# Fitting a minibinder to a helical surface of a phage tail protein

This site on a Burkholderiales phage tail protein posed a problem of mixed chemistry. Its helices displayed leucine, methionine, isoleucine and phenylalanine close to lysines and an acidic loop. A binder had to cover greasy surface while living beside charged groups that are costly to take out of water.

Target sequence: MTKTNAKKFSLSVAPTFKAPVAIAIPGAGEAQIIFTFKHRTKDELKEFMESLKAADTEDGPNDADVLLDIASGWDLDEPFDAASLEMLTQRYMGAAQAVIGAYFGELTGARTKN

Starting 94-residue minibinder: SKRYLIILIIIFWALMEILLENIENMDPDVIDFVEEMIDFIFEEYKDYSGNPKQIELFERARELFKEMIENKGKDVEKYKKEALKIYEEFKKAQ

Structure prediction before any mutation:
Amino acid sequence: MTKTNAKKFSLSVAPTFKAPVAIAIPGAGEAQIIFTFKHRTKDELKEFMESLKAADTEDGPNDADVLLDIASGWDLDEPFDAASLEMLTQRYMGAAQAVIGAYFGELTGARTKN
Amino acid sequence: SKRYLIILIIIFWALMEILLENIENMDPDVIDFVEEMIDFIFEEYKDYSGNPKQIELFERARELFKEMIENKGKDVEKYKKEALKIYEEFKKAQ
């Protein structure tokens, strides 16, 4: 039986969720960015994967475009937009992998850090 | 295209990391989903890549994780070591 201080459970999921992403900083360890991610169901993740294939043209998505697709915000002072994400992925190698990894980890319920 | 291949590589290695960190306690339904995604990525990479060394390494990585799944995550340390070797070789083959 759920007590009064337990949080409400709902079958309707929030459209977004926040998660930390650790980004490696050359010569300085790591920095953390809190991303606001877009929730996706298993079927929606399969559609996301298929969309990468369908967009495989000279105008297909790059890694920054993928980040714009899976997230809607972050806790940085810079605006969350294509230019800022391009700067992130250009300046910090591995950033896209870290962000995408955190996204899939949260959606699968995996523990990406012990 | 090169953009597509880069995205496939990113997602593949992110999924491999998720399996390595979680396989011992992962829901079988989630394991099945991740395996399905890994298989999809491998087939796409094989169709689009012209780099036979990277294809070989992707195949080795995929086979490694299928073995790990069959072994129910026993000896995870062994699989982590081998996955790191494949990953480093993969980066050098680019």
């Amino acid at each position: 039986m759920t007590k009064t201080n337990a949080k409400k459970f709902s079958l309707s999921v929030a459209p977004t969720f926040k998660a930390p992403v650790a980004i490696a900083i050359p010569g300085a360890g790591e920095a953390q960015i809190i991303f606001t991610f877009k929730h996706r169901t298993k079927d929606e993740l399969k559609e996301f994967m298929e969309s990468l294939k369908a967009a495989d043209t000279e105008d297909g998505p790059n890694d920054a475009d993928v980040l714009l697709d899976i997230a809607s915000g972050w806790d940085l002072d810079e605006p969350f937009d294509a230019a800022s994400l391009e700067m992130l992925t250009q300046r910090y190698m591995g950033a896209a992998q870290a962000v995408i990894g955190a996204y899939f980890g949260e959606l699968t319920g995996a523990r990406t850090k012990n | 295209s090169k953009r597509y291949l880069i995205i496939l590589i990113i997602i593949f290695w992110a999924l491999m990391e998720i399996l390595l960190e979680n396989i011992e306690n992962m829901d079988p339904d989630v394991i099945d989903f991740v395996e399905e995604m890994i298989d999809f990525i491998f087939e796409e990479y094989k169709d689009y890549s012209g780099n036979p060394k990277q294809i070989e390494l992707f195949e080795r990585a995929r086979e490694l994780f299928k073995e790990m799944i069959e072994n129910k995550g026993k000896d995870v340390e062994k699989y982590k070591k081998e996955a790191l070797k494949i990953y480093e070789e993969f980066k050098k083959a680019q």

Every structure and outcome here was computed, by modelling the complex and rating its interface, and none was measured. The binder's first helix ran from target N62, past I100 and F104, to A110, while its second lay along target K42 to K53. Each variant was made from the running best and compared with it.

## E36→D and E44→D

Two glutamates on binder helix 2 were shortened. E36 had formed a salt bridge with target K46, and E44 with target K53. The pair was predicted to be harmless, and the starting design stayed. D44 kept its bridge while D36 lost steady contact, suggesting that the pairing with K46 contributed little.

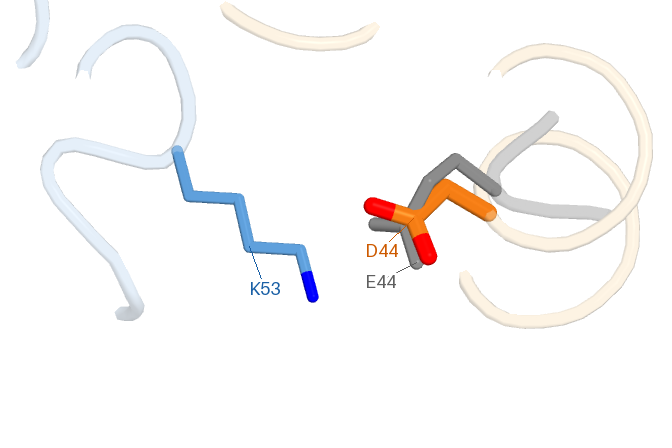
E44→D beside target K53, with the old side chain in gray, the new one in orange and the target residue in blue. In every panel, a dashed line is a polar contact in that particular model; the text follows the consensus of the predictions, so the two can differ.

## I7→A

Binder I7, on helix 1, rested against target L52, D63 and V66. Trimming it to alanine scored below the running best. A7 only grazed target P61 and V66, so a methyl group was probably too small to fill this patch.

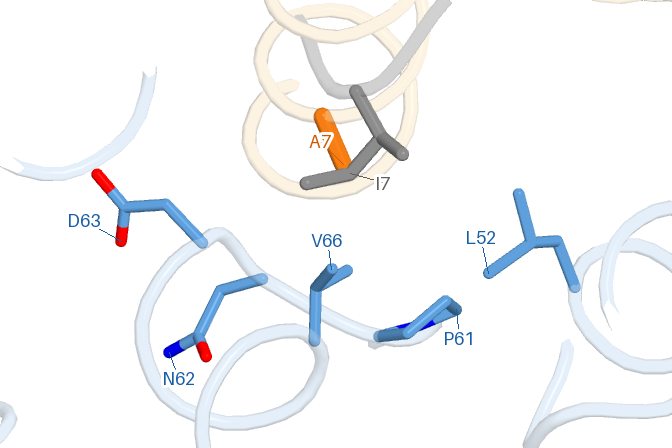
I7→A among target L52, P61, N62, D63 and V66.

## Y87→Q

Binder Y87 sat on helix 4 and just brushed target Q97. The glutamine variant outperformed the starting design in silico and became the running best. Q87 made no lasting target contact, but binder S1 now engaged target A55 and D56, and binder R3 leaned on A55. Binder D29 lost its bridge to target K42, and binder M37 loosened from target M49. Any benefit seemed indirect, perhaps through how the binder's helices settled.

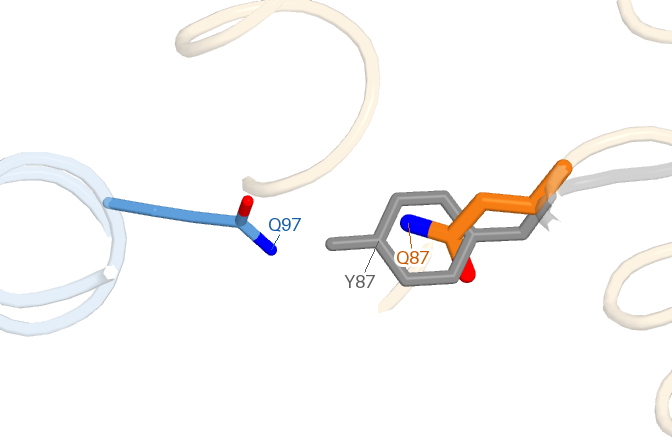
Y87→Q near target Q97.

## S1→V

The binder's N-terminal serine hydrogen-bonded to the backbone of target A55 and, through its own backbone, to target D56. The predicted effect of valine was negative. V1 merely skimmed target E58, and binder R3 and Y4 came away from A55. Valine has no hydroxyl and plausibly could not support this polar arrangement.

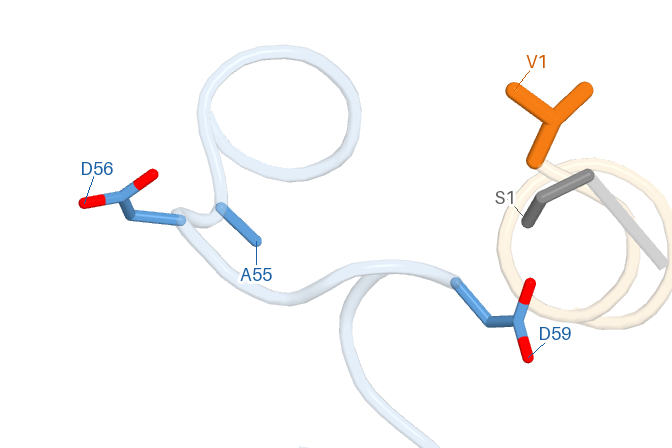
S1→V with target A55, D56 and D59.

## E36→A

This mutation removed the helix 2 carboxylate that paired with target K46. The variant scored level with the running best and was not kept. A36 had no steady partner, which supported the inference from aspartate that this salt bridge was dispensable.

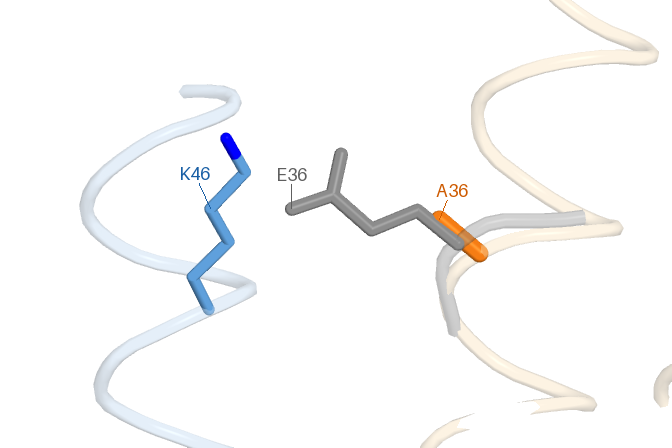
E36→A opposite target K46.

## A14→L

Binder A14, midway along helix 1, lay against target I100. Leucine was predicted to be very harmful. It met target G101 and F104 instead, the binder shifted, and N-terminal contacts with target A55 and D56 were lost. The helices probably approached too closely here to admit a larger side chain.

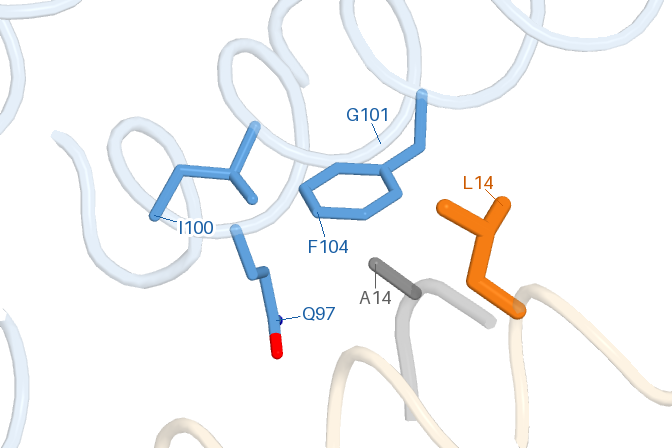
A14→L with target Q97, I100, G101 and F104.

## S1→G

Glycine replaced the binder serine that contacted target A55 and D56. This variant underperformed in silico. G1 made only glancing contact with target D59, and binder R3 lost hydrogen bonds to the backbone of target E58 and G60. With both a bulkier and a smaller residue disfavored, serine's hydroxyl looked like the useful feature.

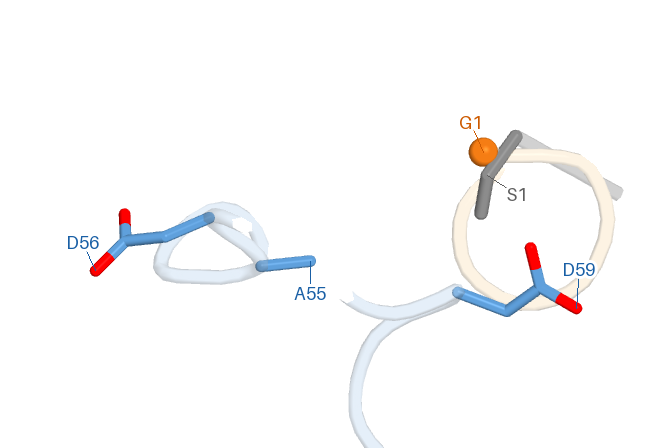
S1→G with target A55, D56 and D59.

## A14→L and N22→W

Two helix 1 residues were enlarged. A14 had touched target I100, while N22 had rested on target A110 and hydrogen-bonded to the backbone of target R111. The variant scored far below the running best. The binder could not be placed reliably, leaving no new contacts to interpret. Leucine alone had already been very harmful, so the tryptophan's share was unknown.

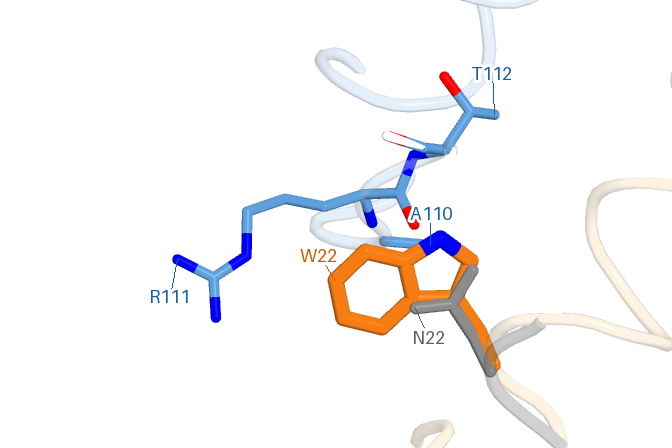
N22→W near target A110, R111 and T112, with the variant laid onto the earlier design's pose.

## A14→G

Here binder A14 gave up the methyl group that met target I100. The predicted effect was strongly negative. G14 held no steady contact, and several N-terminal contacts also disappeared. Lost packing and glycine's weak helix propensity could both have contributed. Taken with leucine, this suggested a narrow size preference centered on alanine.

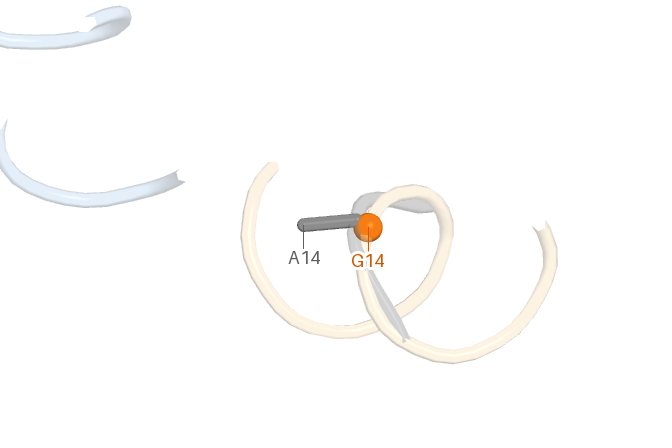
A14→G, with the old binder laid onto the new pose and no target residue near enough to draw.

## F33→V and Y79→K

Binder F33, on helix 2, spread across target K42, L45 and K46, whereas binder Y79, on helix 4, had no regular target partner. Together the mutations were predicted to be harmful. V33 reached only K42, and K79 stayed out of the interface. Losing the ring's coverage of the leucine and lysine stems was the likelier cause, although an effect of K79 on the fold could not be excluded.

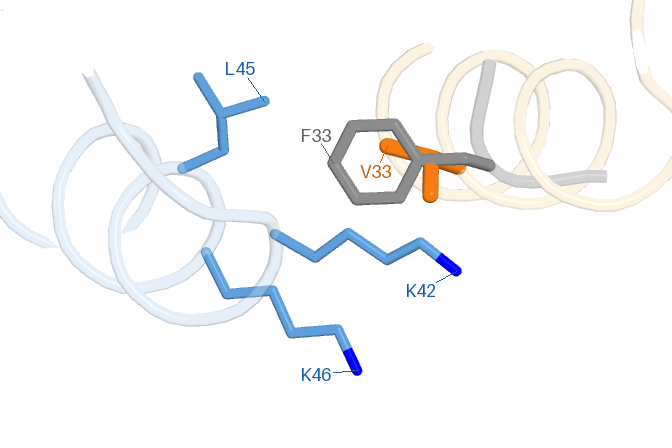
F33→V against target K42, L45 and K46.

## L15→A

Binder L15, on helix 1, pressed against target F104. With alanine there, the design scored below the running best. A15 no longer reached the target, and binder N22 lost its hydrogen bond to target R111. The aromatic ring apparently needed a longer nonpolar partner.

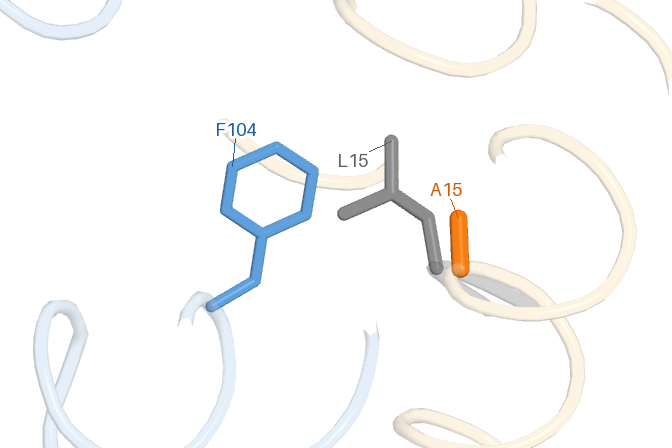
L15→A beside target F104.

## M37→Q

In the running best, M37 on binder helix 2 made only light contact with target M49 and F104. Glutamine was predicted to be helpful and was carried forward. Q37 settled against M49, and binder F33 gained target F104 and T108, while binder I11 left F104. Glutamine is polar but close to methionine in length, so local repacking may have explained the gain.

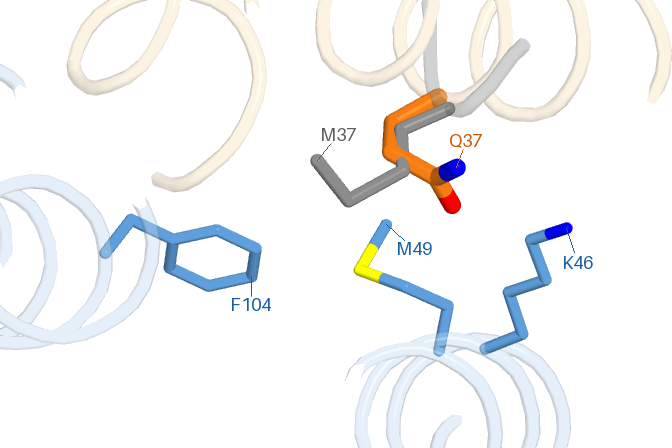
M37→Q among target K46, M49 and F104.

## I10→E

Binder I10, on helix 1, contacted target D63, A96 and Q97. The predicted effect of glutamate was neutral, and the running best stood. E10 brought its negative charge close to that of D63, and binder S1 lost its contacts with target A55 and D56. New packing by binder R3 and I7 on the target's acidic stretch may have compensated, but the contacts did not clearly explain the tolerance.

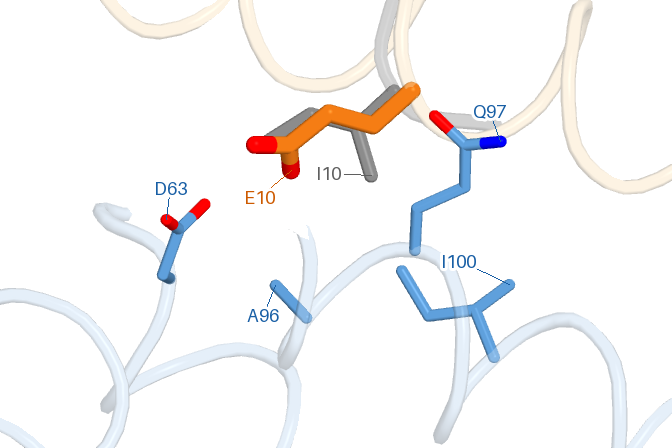
I10→E with target D63, A96, Q97 and I100.

## V30→A and V34→L

These binder valines lay a turn apart on helix 2, with V30 touching target T108 and V34 lacking a steady target contact. The double mutant scored above the running best and replaced it. Both A30 and L34 now met T108, and binder A14 packed against target I100, although binder N22's hydrogen bond to target R111 was among the contacts lost. Moving bulk along the helix may have improved the fit, but neither mutation was tested alone.

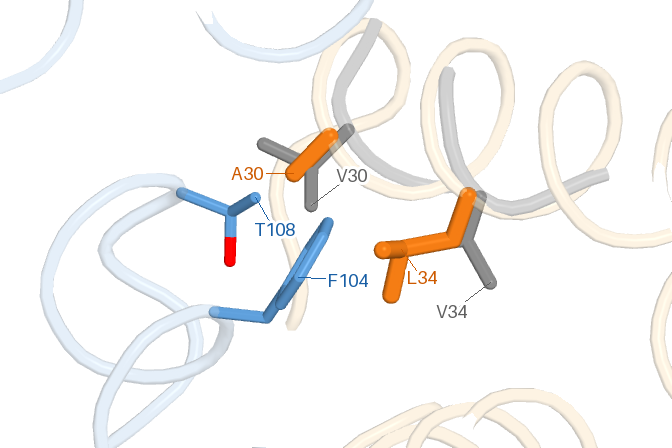
V30→A and V34→L near target F104 and T108.

## L15→D

Aspartate replaced the binder leucine that covered target F104. The variant underperformed by a wide margin in silico. D15 found no stable partner, and the binder moved, with its R3 now bridging to target D63. A carboxylate is costly to bury against a phenyl ring, which probably made this more disruptive than shortening the side chain to alanine.

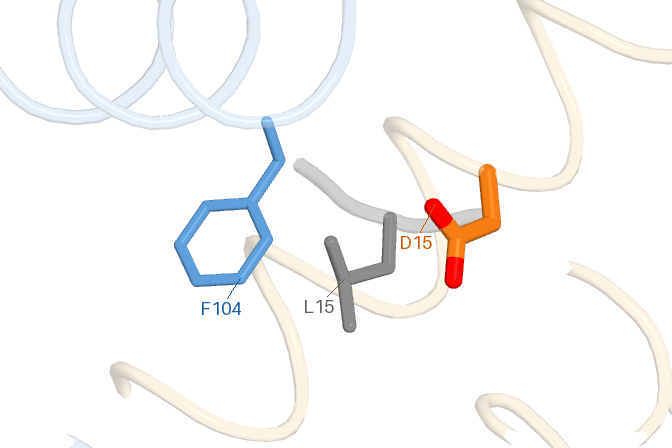
L15→D beside target F104.

## N22→I

Binder N22, late in helix 1, still rested on target A110. Isoleucine was predicted to be harmful. I22 touched the same alanine, so the contacts offered no explanation. A branched, greasy residue may have suited this end of the helix less well.

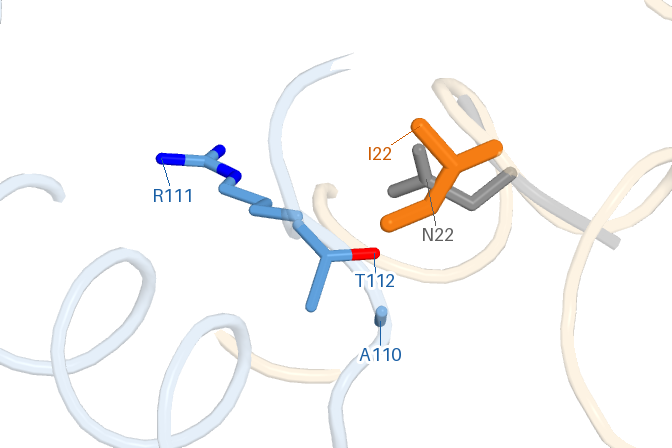
N22→I near target A110, R111 and T112.

## R3→E and I41→V

On binder helix 1, R3 hydrogen-bonded to the backbone of target G60 and leaned on target N62. On helix 2, I41 touched target M49. The variant scored about the same as the running best and was not adopted. E3 kept N62 but lost the hydrogen bond, and V41 scarcely reached M49. Either those interactions mattered little, or new contacts from binder I10 and I11 to target D63 and L52 offset them.

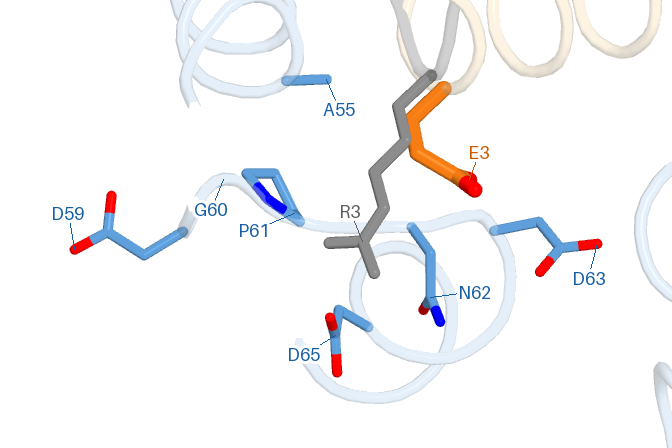
R3→E beside target D59, G60, P61, N62 and D63.

## The design with V30→A, V34→L, M37→Q and Y87→Q

The overall best design carried these four mutations. It scored far above the start, and its interface was predicted with confidence.

Final sequence: SKRYLIILIIIFWALMEILLENIENMDPDAIDFLEEQIDFIFEEYKDYSGNPKQIELFERARELFKEMIENKGKDVEKYKKEALKIQEEFKKAQ

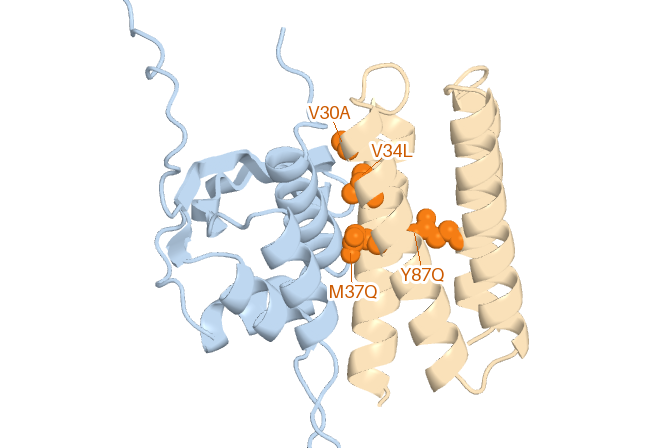
The final complex, with the target in pale blue, the binder in pale orange and the side chains that differ from the start as orange spheres.

The predictions favored a closely fitted nonpolar face on binder helix 1. That meant a sizeable hydrophobic residue at position 7 against target L52 and V66, alanine at 14 against target I100, and leucine at 15 on target F104. Binder Y4, I11, I18 and F40 also lined the modelled interface but were never varied.

On helix 2, the predictions favored glutamine over methionine at 37, the A30 and L34 pair at target T108 and, less certainly, an aromatic ring at 33. Elsewhere in the binder they preferred serine at 1, asparagine at 22 and glutamine at 87, for reasons the final contacts did not make plain. The salt bridge from position 36 appeared optional, and positions 3, 10, 41 and 44 tolerated the substitutions tried. The changes to avoid most were added bulk or glycine at 14 and a negative charge at 15, followed by trimming 7 or 15 to alanine.